Designing a minibinder for a tRNA-binding domain

Our target is the tRNA-binding domain of methionine-tRNA ligase from Picrophilus torridus. The site consists mostly of hydrophobic strand residues and the loops around them.

The target sequence is: KKINIDLMVGTVKYVNDHPNADNLYVLGVHADRDITIVSNIKKYLTPENLQGRRILLIRNVKPATIRGIKSEAIIIAVQHGERIIIPEVNADDGSRMK

We begin with this 84-residue minibinder: VEFNDDASSATFELDPETGELVANAPDDDGYRVVTLSDLLRAPNAETRIDASFVETPNGRFLDLVVEVRVGDRVTRTPFRFKLV

A model of the two together, with the target as the first chain:
């Protein structure tokens, strides 16, 4: 019933197109450490919108290999109509919400 | 001070000036607006977070209910995040 979620703050260090999937980004994110995230956020935002941004992550996910690249977290954002908004977060990388 | 029932049960919102997520929560004098950053820094047991996943035709979401309690006053504010 109750889910144990490890929400964490990270900073996007780089954003690249996924070499094997046109609809995905590969993001380098500094959180509790440097991690790699594969995300469909490409549908919504550009690398310029994301690079250097602090973001919220679900950190306690089972890593998944997506078209050959391991993804270690899931990005969360606010849906506002047809758009996605990354909320501003005033907390250090690796900060946890619990 | 006048209670705002909409604020005590309202969804969180983006503050147009700061871009931070905000919600109402109780304080010593009544209710005030707090930010997500404040919630991330809350060090005590007066803030509780319940989480659940929700799947809809429009995507997968994480629903949080943030409970803040000061004395007899309590707010429970839902936050819905899209998983991307």
């Amino acid at each position: 019933k109750k889910i144990n979620i490890d929400l964490m703050v990270g900073t996007v260090k780089y954003v690249n197109d996924h070499p094997n999937a046109d609809n995905l980004y590969v993001l380098g994110v500094h959180a509790d450490r440097d991690i790699t995230i594969v995300s469909n956020i490409k549908k919504y935002l550009t690398p310029e919108n994301l690079q250097g941004r602090r973001i919220l992550l679900i950190r306690n996910v089972k890593p998944a290999t997506i078209r050959g690249i391991k993804s270690e977290a899931i990005i969360i954002a606010v849906q506002h109509g047809e758009r996605i908004i990354i909320p501003e977060v005033n907390a250090d990388d690796g900060s946890r919400m619990k | 001070v006048e209670f705002n029932d909409d604020a005590s049960s309202a969804t969180f919102e983006l503050d147009p000036e700061t871009g931070e997520l905000v919600a109402n929560a109780p304080d010593d004098d009544g209710y005030r607006v707090v930010t997500l950053s404040d919630l991330l820094r809350a060090p005590n047991a007066e803030t509780r977070i319940d989480a659940s996943f929700v799947e809809t035709p429009n995507g997968r979401f994480l629903d949080l209910v943030v409970e803040v309690r000061v004395g007899d006053r309590v707010t429970r504010t839902p936050f819905r995040f899209k998983l991307v």

Every structure here is modelled, and every verdict on binding is computed rather than measured. Mutations are always in the binder, and each variant is compared with the best design so far, the template.

We start with Val1Gln + Leu40Phe + Thr77Val. Only Leu40, on the binder's helix, has a steady contact, with target Met97. The variant ranks better and becomes the template. Phe40 reaches target Leu7, Met8, Val9, Leu56, Val89 and Ser95 through Met97, so the ring probably fills space that leucine left empty.

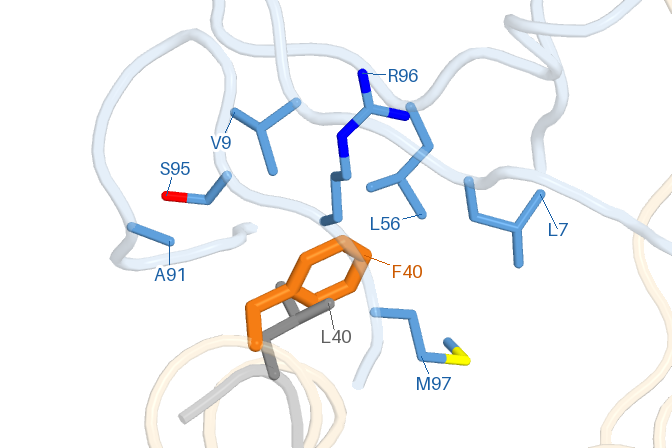
Leu40Phe, with the old side chain gray, the new one orange, and target residues including Val9, Leu56 and Met97 blue. Each close-up shows one of several predicted models, with close polar atoms joined by dashes; the text follows the consensus of the predictions, so the two can differ.

Next comes Pro26Tyr + Thr47Ile + Ile49Lys + Ser52Thr. Pro26 has no partner, Thr47 grazes target Lys98, Ile49 rests on Met97, and Ser52 brushes Lys1 and Ile3. Predicted binding is tighter, and we keep all four. Ile47 packs against target Met97 and Lys98, while Lys49 hydrogen-bonds to their backbone. Either could explain the gain.

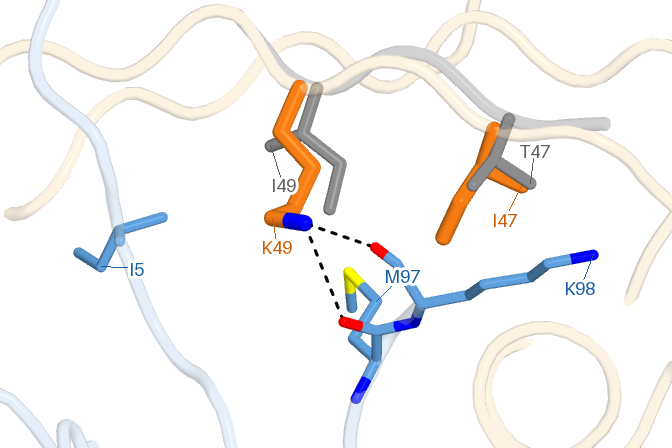
Ile49Lys and Thr47Ile beside target Ile5, Met97 and Lys98.

Now consider Leu14Val + Glu20Arg + Lys82Leu. Leu14 currently lacks steady contact, Glu20 meets target Glu88 and Asn90, and Lys82 hydrogen-bonds to target Tyr44 and Gln79. This ranks better and is carried forward. Val14 nestles against target Val78, His80 and Ile85, Leu82 lies on Tyr44, and Arg20 only skims Glu88. Nonpolar packing may outweigh the lost hydrogen bonds.

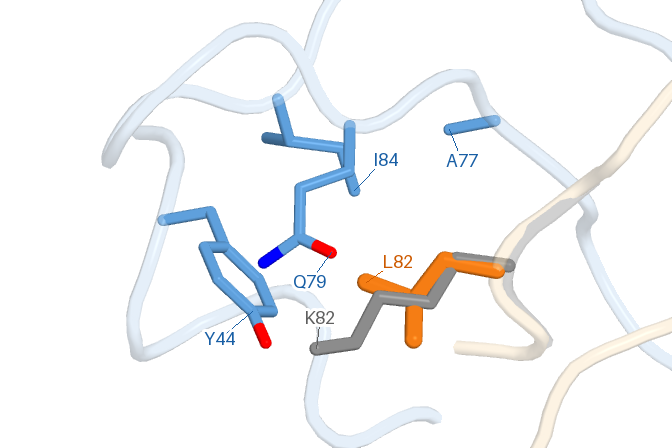
Lys82Leu with target Tyr44, Ala77, Gln79 and Ile84.

In Arg41Lys + Lys49Glu + Leu82Pro, all three old residues bond to the target's backbone: Arg41 at Asn90, Lys49 at Ile5 and Met97, and Leu82 at Ala77. The variant ranks far worse, so the template stays. No reliable pose emerges, but proline lacks an amide hydrogen and could disrupt strand pairing with target Ala77.

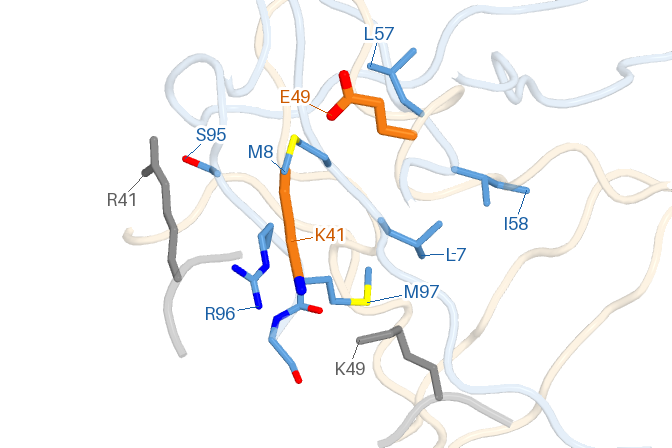
Lys49Glu and Arg41Lys, laid onto the template's pose near target Leu7, Met97 and Lys98.

With Phe12Gln + Lys49Ile + Asn58Asp, we again replace the backbone-bonding Lys49, along with Phe12, which grazes target Val78, and Asn58, which has no partner. This ranks better and becomes the template. Ile49 touches only target Met97, Asp58 brushes Gln79, and binder Leu62 regains target Ile58. These contacts do not clearly explain the gain.

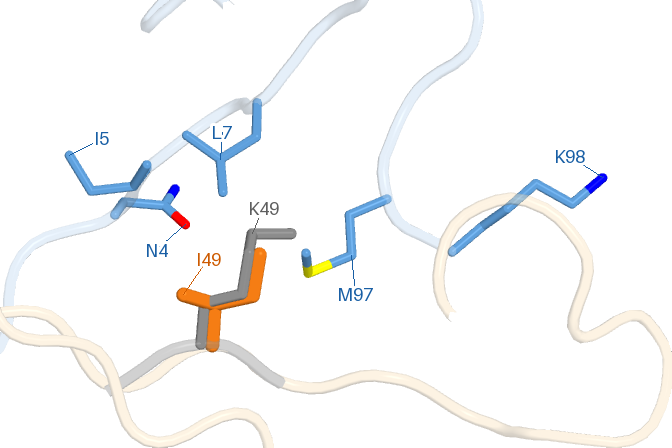
Lys49Ile near target Ile5, Met97 and Lys98.

Val14Leu + Arg20Glu + Ile49Lys restores earlier residues where Val14 meets target Val78, His80 and Ile85, Arg20 skims Glu88, and Ile49 touches Met97. It is predicted to bind more weakly, and we drop it. Lys49 recovers its backbone bonds, but Leu14 trades target Val78 and His80 for Pro87, perhaps a poorer fit.

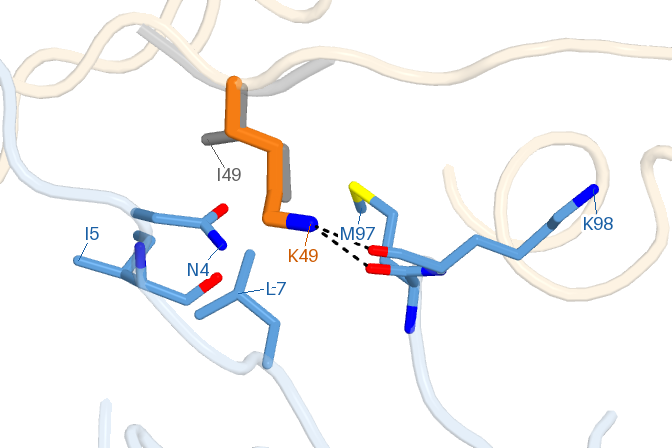
Ile49Lys near target Ile5, Met97 and Lys98.

Take Pro16Ile + Leu21Phe + Leu82Val. Pro16 sits on target His80 and Ile85, Leu21 on Val78 and Pro87, and Leu82 on Tyr44. The result ranks far worse and is set aside. Ile16 and Phe21 keep those partners, while Val82 leaves target Tyr44 for Ala77 and Gln79. Shorter reach there, or a looser loop without proline, may be responsible.

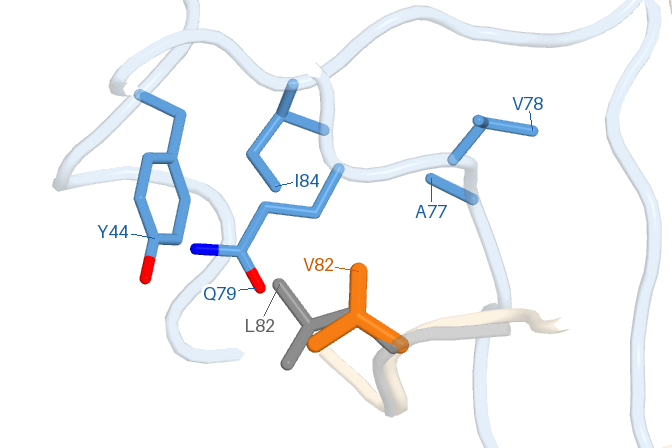
Leu82Val among target Tyr44, Ala77 and Gln79.

Val14Leu + Ile47Thr + Pro57Glu alters Val14, on the target's Val78 patch, Ile47, on Met97 and Lys98, and the noncontacting Pro57. Predicted binding is far weaker, so the template stands. Leu14 keeps valine's partners this time, but Thr47 loses steady contact, which points to the small polar threonine as a likely cost.

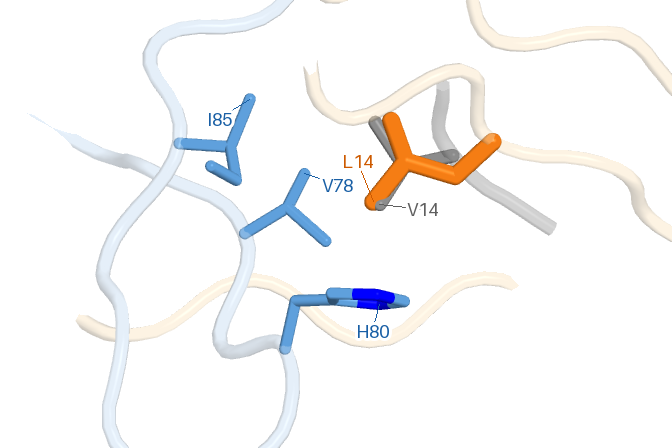
Val14Leu against target Val78, His80 and Ile85.

In Ala10Ser + Ile49Lys + Pro78Ala, only Ile49 starts with a target partner, Met97. The ranking is essentially unchanged, and we keep the template. Lys49 bonds to the backbone of target Met97 and Lys98, while some packing elsewhere disappears. Apparently either residue can serve here, perhaps because both lay carbon against the methionine.

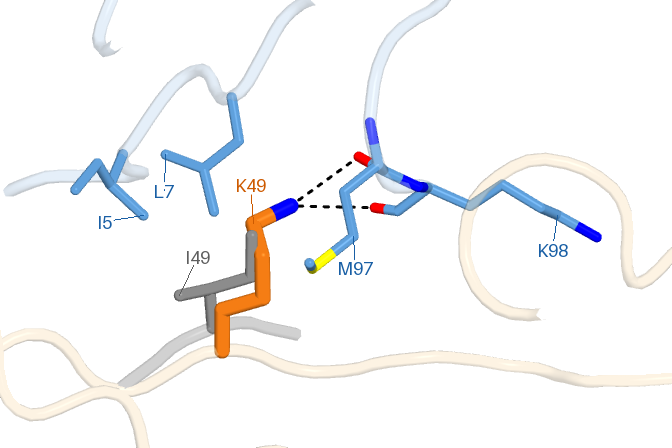
Ile49Lys with target Ile5, Leu7, Met97 and Lys98.

What about Ala45Gln + Ile49Lys + Phe53Val + Phe81Tyr? Ala45 has no partner, Ile49 touches target Met97, Phe53 covers Ile3, Ile5 and Ile58, and Phe81 covers Leu56, Ile76 and Val78. It ranks far worse and is discarded. Val53 hardly reaches the target, and Tyr81 loses Leu56. Since Lys49 was just tolerated, the likelier causes are the missing ring and a hydroxyl in oily surroundings.

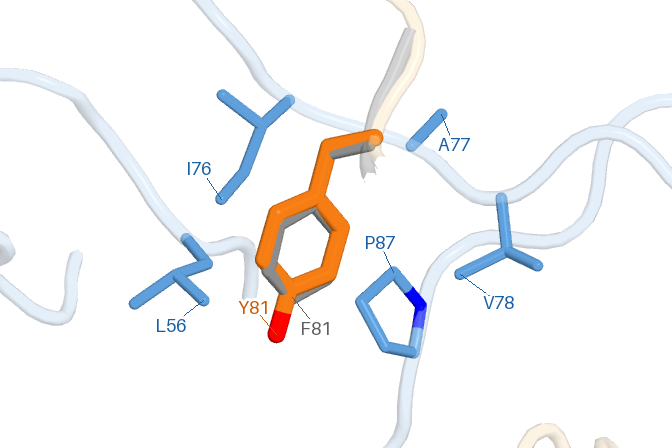
Phe81Tyr beside target Leu56, Ile76 and Val78.

We turn to Asp15Glu + Thr18Tyr + Leu21Thr + Ala51Phe. Asp15 and Thr18 graze target Ile85 and Glu88, Leu21 rests on Val78 and Pro87, and Ala51 pairs with the backbone of Ile3. This ranks far worse and is not kept. The binder docks differently, with Thr21 at target Ala91 and Met97 and the Ile3 pairing gone. Lost leucine packing or crowding by Phe51 could drive the move.

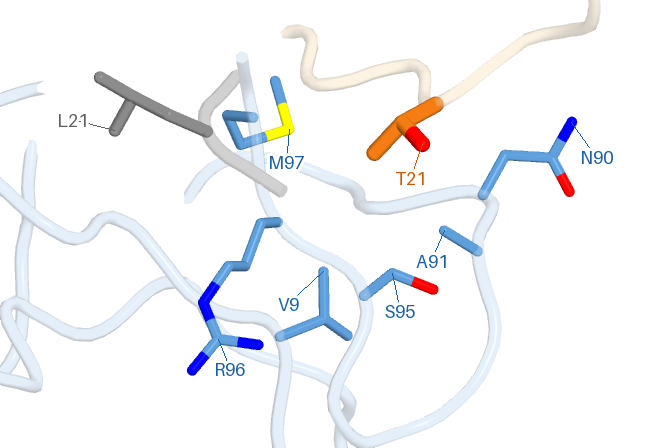
Leu21Thr, with the old binder laid onto the new pose near target Ala91 and Met97.

In Thr18Ala + Phe40Glu + Ala42Trp, Thr18 skims target Glu88, Phe40 occupies the pocket around Val9, Leu56 and Met97, and Ala42 is free. Binding is predicted to be much weaker, and the template remains. The pose shifts, and none of the new residues makes steady contact. A carboxylate is probably too costly to bury in that pocket.

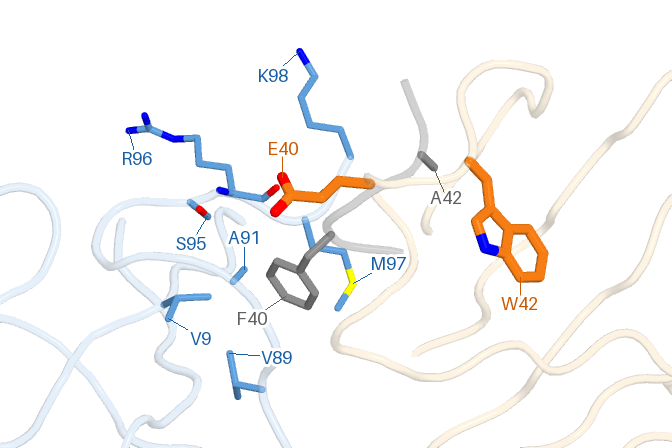
Phe40Glu and Ala42Trp near target Val9, Val89 and Met97.

Then we have Arg41Tyr + Ile47Trp + Thr52Glu. Arg41 bonds to target Asn90, Ile47 lies on Met97 and Lys98, and Thr52 brushes Ile3. The variant ranks far worse and is dropped. Tyr41 preserves the bond and Glu52 adds one to target Lys1, but Trp47 loses contact, suggesting that shape matters there as well as hydrophobicity.

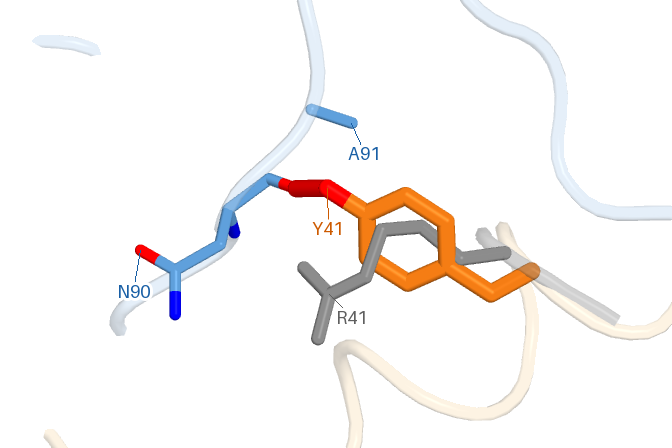
Arg41Tyr beside target Asn90 and Ala91.

Leu39Glu + Asp50Trp + Val66Ile changes two neighbours of target Met97, Leu39 and Val66, plus Asp50, which grazes target Lys2. It ranks far worse, leaving the template in place. Ile66 holds on, but Glu39 nearly lets go, the pose shifts, and binder Phe53 loses target Ile5 and Ile58. A charge beside the nonpolar methionine may be the trouble.

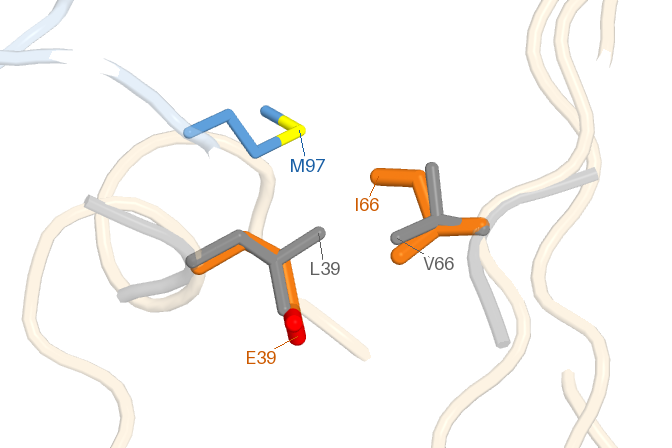
Val66Ile and Leu39Glu around target Met97.

In Ile47His + Thr52Tyr + Phe53Ile, Ile47 starts on target Met97 and Lys98, Thr52 near Ile3, and Phe53 across Ile3, Ile5 and Ile58. Predicted binding weakens, and we pass on it. Tyr52 gains target Lys1 and Lys2, but His47 has no steady partner and Ile53 keeps only Ile3. The new packing seemingly cannot repay those losses.

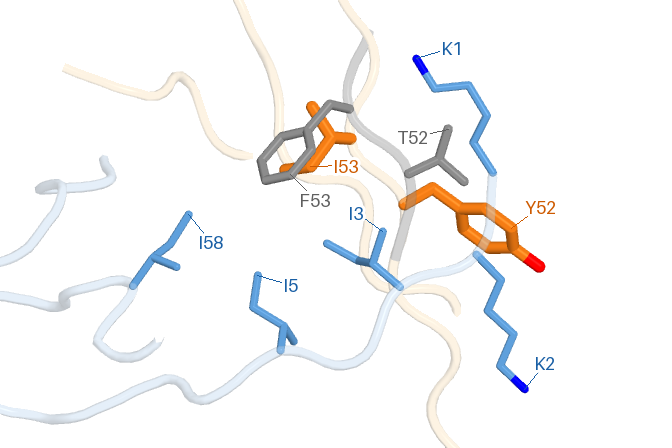
Phe53Ile and Thr52Tyr with target Lys1, Lys2, Ile3, Ile5 and Ile58.

Consider Phe40Leu + Leu82Trp + Val84Ile. Phe40 fills its pocket, Leu82 touches target Tyr44, and the backbone of Val84 bonds to target Ser39, Asn40 and Ile75. This ranks far worse and is not adopted. Leu40 reaches less of the pocket, Trp82 leaves target Tyr44, and binder Ile84 loses the bond to Asn40. Each could contribute.

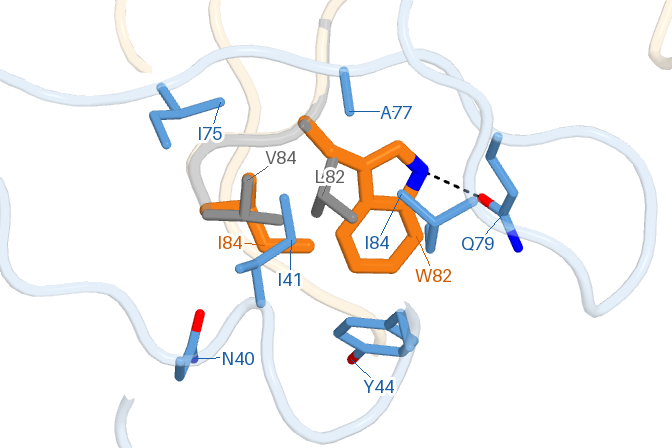
Val84Ile and Leu82Trp near target Asn40, Tyr44, Ile75 and Gln79.

Pro16Lys + Ile47Thr + Leu82Lys replaces residues resting, respectively, on target His80 and Ile85, on Met97 and Lys98, and on Tyr44. The prediction is far weaker binding. Lys16 brings its positive charge near target Arg83, Thr47 loses contact, and Lys82 hydrogen-bonds to Tyr44 instead of packing against it. Repulsion and lost packing plausibly add up.

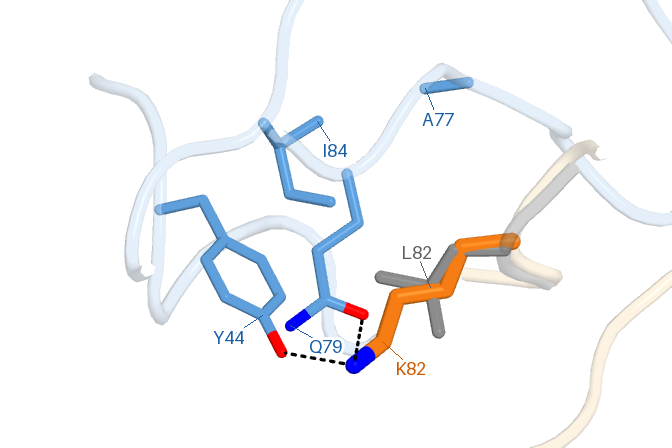
Leu82Lys with target Tyr44, Ala77, Gln79 and Ile84.

The best design is therefore the fifth variant, which also builds on the first three and ranks far better than the start. Its sequence is: QEFNDDASSATQEVDPETGRLVANAYDDDGYRVVTLSDLFRAPNAEIRIDATFVETPDGRFLDLVVEVRVGDRVTRVPFRFLLV

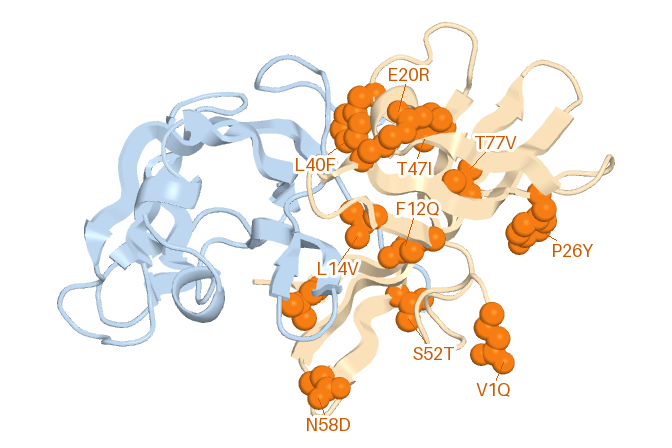
The final complex, with the target pale blue, the binder pale orange, and side chains that differ from the start as orange spheres.

So what does this target want? Because the mutations came in groups, individual preferences are inferences. The predictions favor a binder with Phe40 in the pocket lined by target Val9, Leu56 and Val89, and with aliphatic Leu39, Ile47 and Val66 around target Met97, where binder position 49 accepts isoleucine or lysine. They favor Phe53 and Phe81 over the target's hydrophobic strands, compact Val14 and Pro16 at target His80 and Ile85, Leu21 at Val78 and Pro87, and Leu82 at Tyr44. Backbone hydrogen bonds from binder positions 19, 51, 82 and 84 frame this packing.

The predictions argue against negative charge at binder positions 39 and 40, positive charge near target Arg83, smaller residues in place of Phe40 or Phe53, polar or oversized residues at 47, and proline at 82. Above all, they favor preserving well-fitted nonpolar contacts over adding side-chain hydrogen bonds.